# Fitting a minibinder to a CpXC domain-containing protein

How does a small protein grip a surface where greasy side chains, charged groups and exposed backbone lie side by side? This site on a CpXC domain-containing protein from Bacteroidales spreads all three across strands and cysteine-bearing loops. A binder must cover the nonpolar parts without leaving buried polar groups unpaired.

Target sequence: MRKLLCPQCKIAGLYVKNEKKERLLVYVSDEGEVVPRNLEENMEGFDLTIVYCLGCSWSGSPKKLVKR

Starting minibinder, 86 residues: SSIREDAIDFVRDAFGEDVRFEVEPIASESGEAYLAEIDHDGRRFYLVSVPEEEAREIVGDQGEPERIRYRMREFVFVRVKNPLNQ

Computed backbone of the complex, before any changes:
């Protein structure tokens, strides 16, 4: 399965935030699904419409991620 | 899996299998703890397995600590500030 990449620094290491400013490490599949890297992690309350790059300052919609 | 293994897996999951990094044990009041130093794309990062307060003492002058959950653990991650980045 292919993981989508940050358009700026090209890593798959992304996270999402909730209202408490907690950060949860995710990846985004090539079908656009935001998936927690720990499969048992509860994503309730996390805003999945914006992802953040772990390796640079980029953030944005999962739709802006790139395949390569 | 151990704390050390989870830290290594975090780095490889986030940055890629070939990322350049070193892991070393560190002293902590919370018990067994590790520091990973990561080099990627000309930038430096730290991952520490200690509570945020402790992490601020170790690497907090390098950049803003961020708590991130991975594999039922909480790590503190720091992107080292670029001197030219305001």
């Amino acid at each position: 399965m292919r993981k989508l990449l940050c358009p700026q620094c090209k890593i798959a290491g992304l996270y999402v935030k909730n209202e408490k400013k907690e950060r949860l490490l995710v990846y985004v599949s090539d079908e656009g699904e935001v998936v927690p890297r720990n499969l048992e992690e509860n994503m309730e309350g996390f805003d999945l419409t914006i992802v953040y790059c772990l390796g640079c300052s980029w953030s944005g919609s999962p739709k802006k991620l790139v395949k390569r | 899996s151990s704390i050390r293994e989870d830290a290594i897996d975090f780095v490889r999951d986030a940055f890629g299998e070939d990322v350049r990094f070193e892991v070393e044990p560190i002293a902590s009041e919370s018990g067994e703890a590790y520091l990973a130093e990561i080099d990627h794309d000309g930038r430096r990062f730290y991952l520490v397995s200690v509570p945020e307060e402790e992490a601020r003492e170790i690497v907090g002058d390098q950049g803003e600590p961020e708590r991130i959950r991975y594999r039922m653990r909480e790590f503190v991650f720091v992107r080292v500030k670029n001197p030219l980045n305001q």

All structures and outcomes here are computed rather than measured, with each binding change reflecting how a structure prediction model scores the variant's interface. Each variant is built on, and compared with, the best design so far, called the template.

## A14Y

What happens when Ala14, in the binder's first helix, becomes tyrosine?

The variant is far inferior by the score. Ala14 makes a backbone hydrogen bond with target Gly13, while the tyrosine variant has no reliable predicted placement. Such a close backbone approach probably leaves little room for a ring.

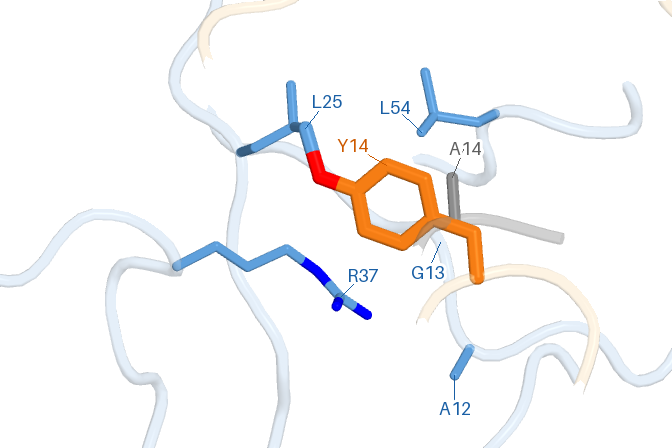
A14Y near target Ala12 and Gly13, with the old side chain gray, the new one orange and target residues blue. Each close-up shows one of several predicted models, with close polar atoms joined by dashes; the text follows the consensus of the predictions, so the two can differ.

## I68N

How does asparagine fare in place of Ile68, on the binder's fourth strand?

By the score, I68N is far inferior. Ile68 rests against target Arg23, Leu25 and Leu54, and with asparagine the docking becomes uncertain. A polar amide is likely a poor partner for these leucines.

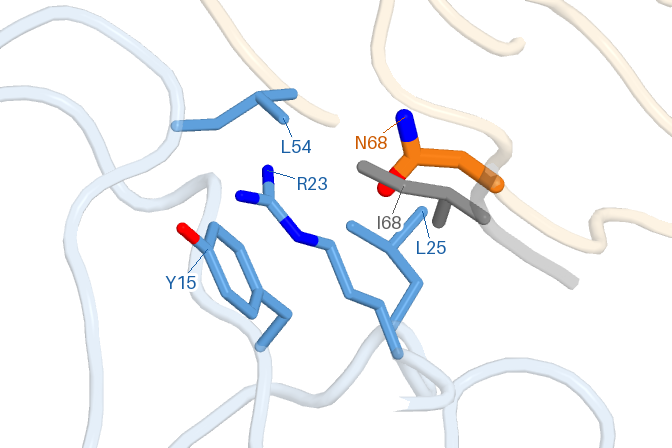
I68N beside target Tyr15, Arg23, Leu25 and Leu54.

## I68E

What does glutamate do at the same position?

It too is far inferior by the score. Glutamate could in principle pair with target Arg23, but no dependable complex emerges. Putting a charge where isoleucine meets the target's leucines may cost more than that pairing repays.

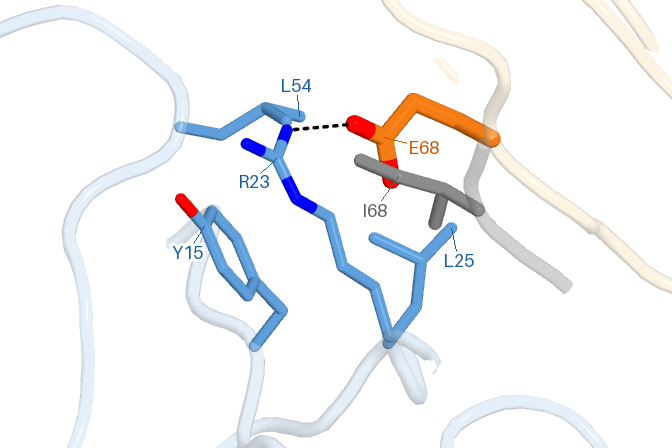
I68E beside target Tyr15, Arg23, Leu25 and Leu54.

## F45A

What follows when Phe45, on the binder's third strand, becomes alanine?

F45A is inferior by the score. The phenyl ring lies against target Gly55, and without it the binder's position is unclear. Glycine leaves its backbone open to a flat ring, and a methyl group probably cannot cover it.

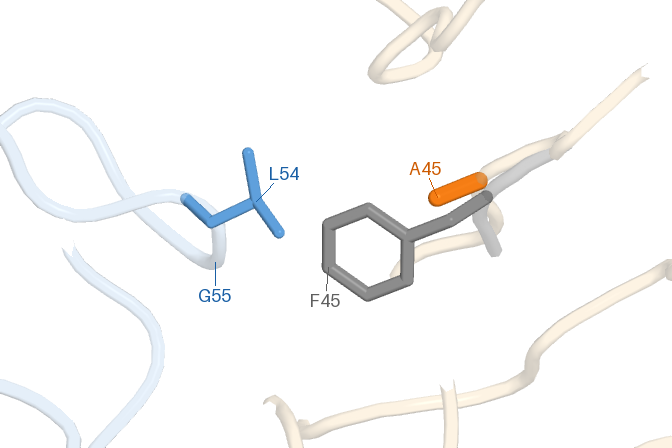
F45A near target Leu54 and Gly55.

## Y70N

How does the design respond to asparagine at Tyr70, on its fourth strand?

The score marks this variant as inferior. Tyr70 contacts target Leu25 and Arg37, whereas the variant cannot be placed with confidence. A broad ring suits both leucine and the long arm of arginine, and asparagine presumably lacks that reach.

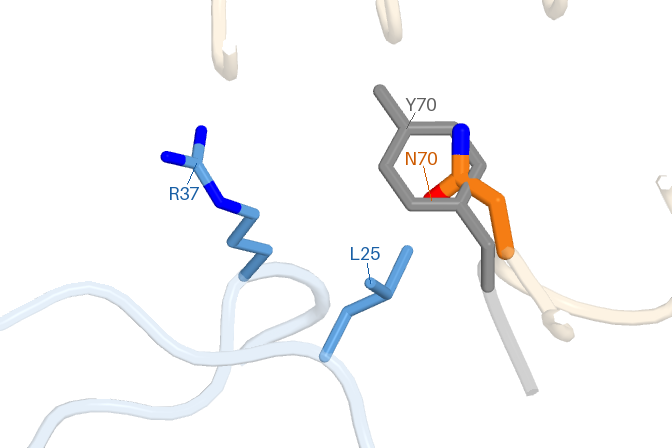
Y70N with target Leu25 and Arg37.

## H40Y

What comes of exchanging His40, on the binder's second strand, for tyrosine?

H40Y is superior by the score and becomes the template. Tyrosine keeps histidine's contact with target Ile11 and adds a hydrogen bond to the backbone of target Cys9. Its longer reach plausibly explains the gain, which comes even though binder Arg69 loses contact with target Phe46.

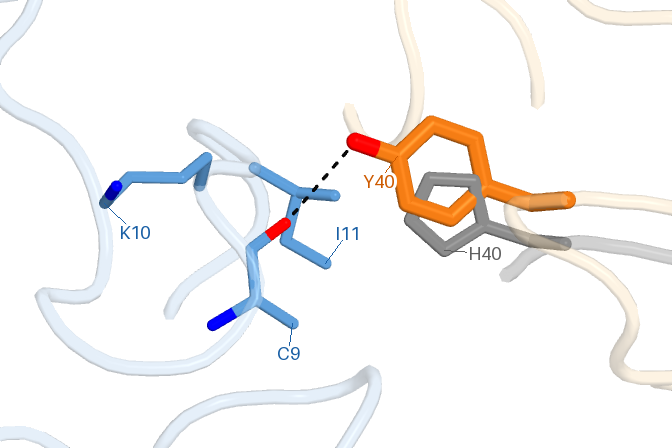
H40Y beside target Cys9, Lys10 and Ile11.

## F45H

With Tyr40 in place, how does histidine serve at binder position 45?

This variant is far inferior by the score. Phe45 still covers target Gly55 in the template, but histidine yields no trustworthy arrangement. A flat ring alone seems insufficient when it is smaller and more polar.

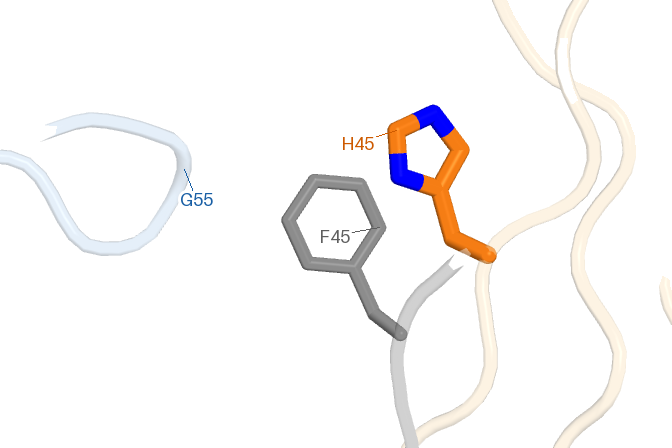
F45H laid onto the template's pose, near target Gly55.

## F45N

And what if binder Phe45 becomes asparagine?

The result is far inferior by the score. The ring over target Gly55 is gone, and the predicted docking is unreliable. Although an amide can hydrogen-bond to backbone, this spot appears to prefer nonpolar cover.

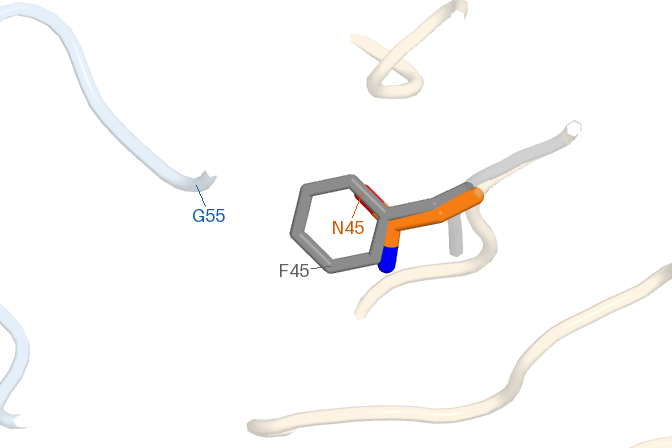
F45N near target Gly55.

## F45T

Where does threonine at binder position 45 leave the design?

It leaves it far inferior by the score. No convincing complex forms, and the short, branched side chain probably cannot span target Gly55 as phenylalanine does. All the replacements tried here point to a need for broad hydrophobic surface.

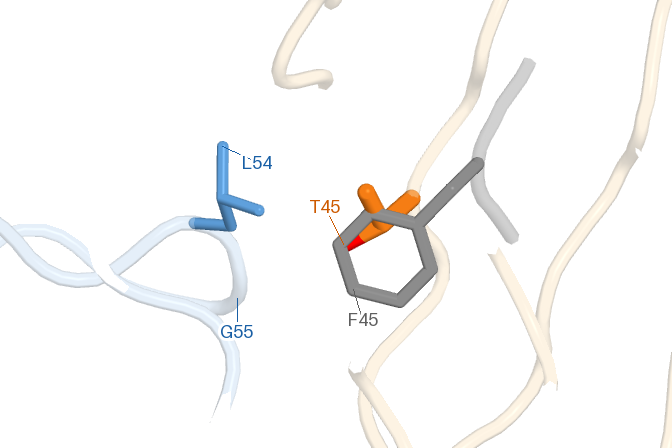
F45T near target Leu54 and Gly55.

## R43E

What is the effect of glutamate at Arg43, on the binder's third strand?

R43E proves far inferior by the score. In the template, Arg43 hydrogen-bonds to the backbone of target Gly55; the variant's placement is uncertain. Arginine can donate to a carbonyl oxygen and charged glutamate cannot, which may explain the drop.

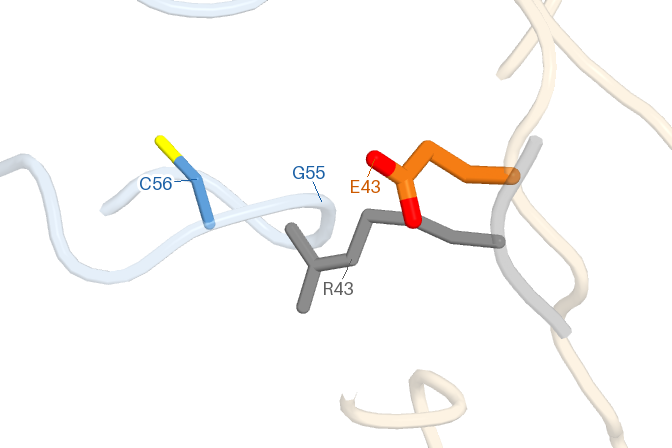
R43E near target Gly55 and Cys56.

## R69V

How does valine compare with Arg69 on the binder's fourth strand?

By the score, valine is far inferior. Arg69 forms salt bridges with target Glu22 and Glu41, touches target Leu24, and pairs its backbone with target Arg23 and Leu25. Valine suits strands, yet gives no dependable docking, suggesting that the long, positive side chain matters alongside the backbone pairing.

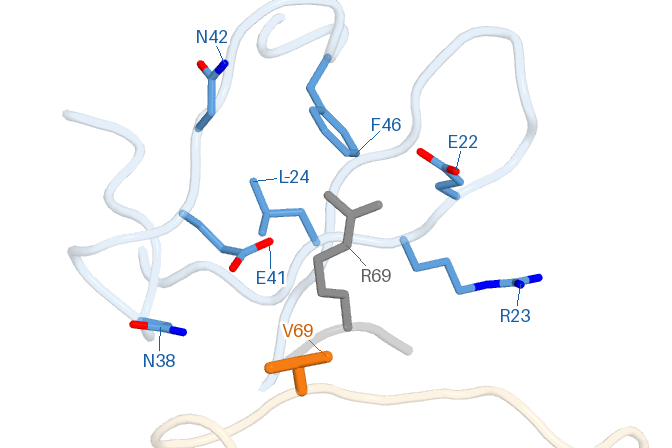
R69V among target Glu22, Arg23, Leu24 and Glu41.

## F77A

What does alanine do in place of Phe77, on the binder's fifth strand?

The change makes the design far inferior by the score. Phe77 leans on target Leu54, and the alanine variant finds no clear binding position. Removing the ring likely leaves a hydrophobic gap.

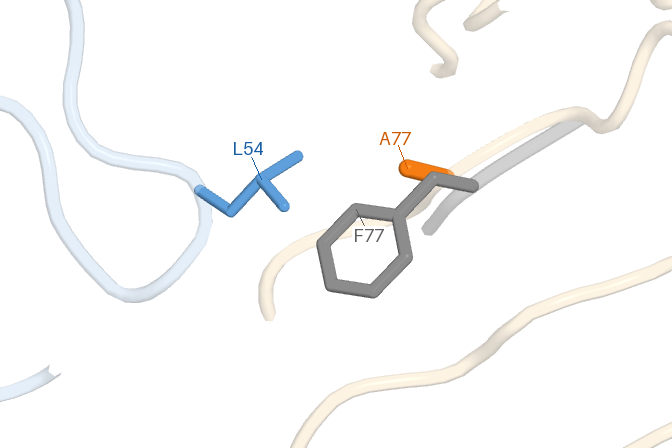
F77A beside target Leu54.

## F77L

How does leucine perform at that same position?

F77L is also far inferior by the score. Leucine is nonpolar, but the prediction no longer settles the binder against target Leu54. The ring's size or shape may be needed, either for that contact or to support the binder's own fold.

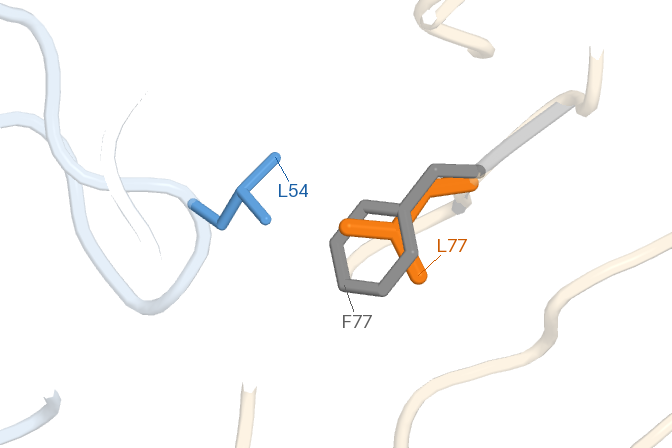
F77L beside target Leu54.

## F10M

What happens when Phe10, in the binder's first helix, becomes methionine?

The variant is far superior by the score, so F10M joins H40Y in the template. Phe10 touches target Leu25 and Leu54, while Met10 keeps only Leu25. These contacts do not explain the gain, though a flexible chain may let neighbouring residues settle more comfortably than a rigid ring does.

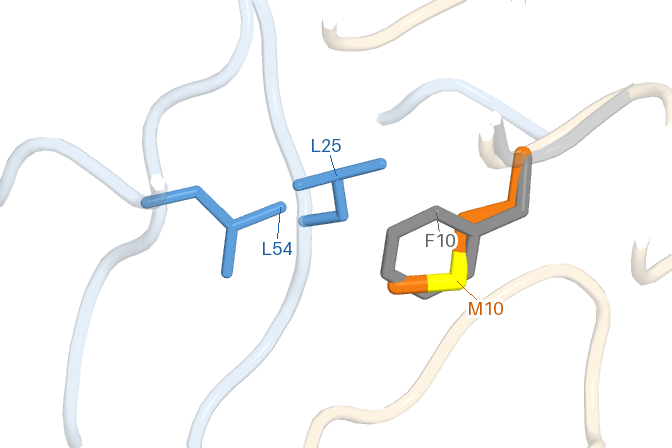
F10M with target Leu25 and Leu54.

## E66M

What results from methionine at Glu66, on the binder's fourth strand?

E66M is superior by the score and is carried forward. In the template Glu66 touches only target Arg23, whereas methionine lies against target Tyr15 as well. Elsewhere, binder Arg67 gains a backbone hydrogen bond to target Arg23, and binder Arg79 loses its packing against target Gly55. Extra nonpolar contact with the tyrosine ring is a plausible source of the improvement.

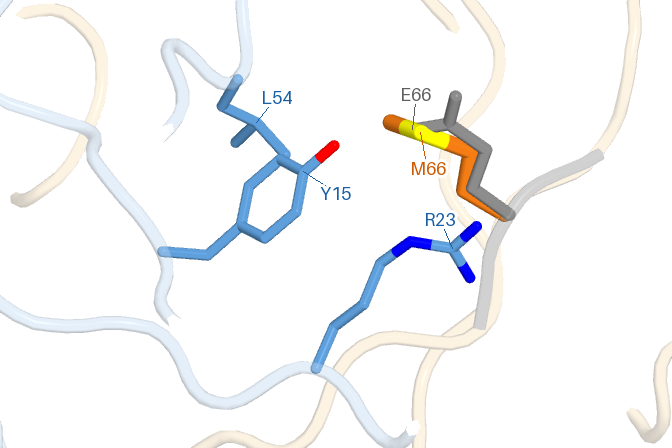
E66M near target Tyr15, Arg23 and Leu54.

## I68Q

With Met66 nearby, how does glutamine fare at binder position 68?

The score rates it far inferior. Ile68 now nestles against target Tyr15, Arg23 and Leu25, and glutamine leaves the complex poorly defined. As with asparagine and glutamate, a polar end seems ill suited to this patch.

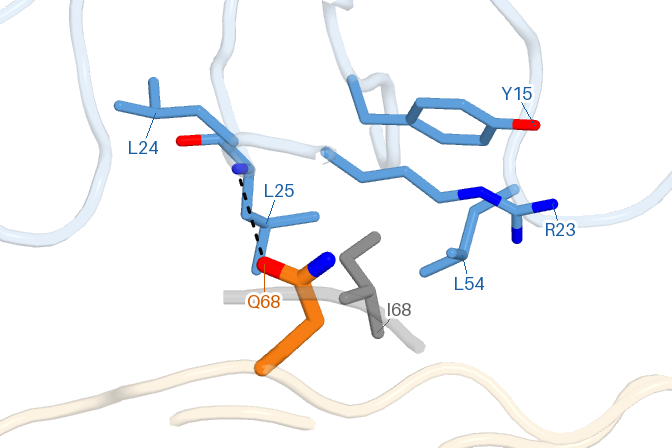
I68Q among target Tyr15, Arg23, Leu25 and Leu54.

## I68V

What does valine do in place of binder Ile68?

It is about level by the score, and the template keeps isoleucine. Valine holds on to target Arg23 and Leu25 but loses Tyr15, while binder Arg79 regains contact with target Gly55. Branched, nonpolar character appears to matter more here than the extra carbon.

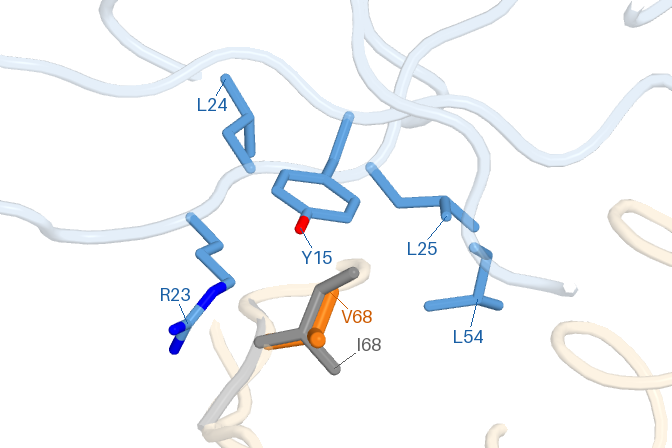
I68V among target Tyr15, Arg23, Leu25 and Leu54.

## H40Y+F10M+E66M

The best design overall carries H40Y+F10M+E66M and is far superior to the starting design by the score.

Its sequence: SSIREDAIDMVRDAFGEDVRFEVEPIASESGEAYLAEIDYDGRRFYLVSVPEEEAREIVGDQGEPMRIRYRMREFVFVRVKNPLNQ

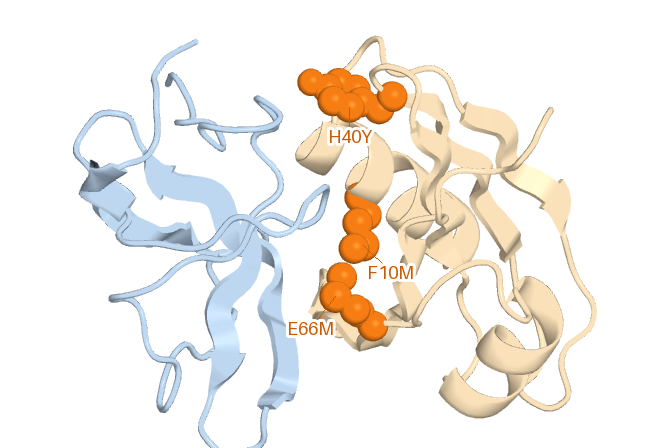
The whole final complex, with the target pale blue, the binder pale orange and the side chains changed by H40Y+F10M+E66M as orange spheres.

The predictions favor a binder whose fourth strand pairs with the target backbone at Arg23 and Leu25. Along that binder strand, they prefer methionine at 66, a branched hydrophobic residue at 68 (isoleucine or valine), arginine at 69 to meet target Glu22 and Glu41, and tyrosine at 70 against target Leu25 and Arg37. In the binder's first helix, they favor flexible methionine at 10 and small alanine at 14, where the backbones meet.

At the target's cysteine-bearing loops, predicted binding rests on rings and hydrogen-bond donors. Binder Phe45 and Phe77 cover target Gly55 and Leu54, while binder Tyr40 and Arg43 reach the loop backbones. Binder Arg79 also bonds to backbone there, although no variant tests it.

The predictions argue against a bulky ring at binder position 14, polar or charged residues at 68, charge reversal at 43, and smaller side chains at 45, 69, 70 and 77.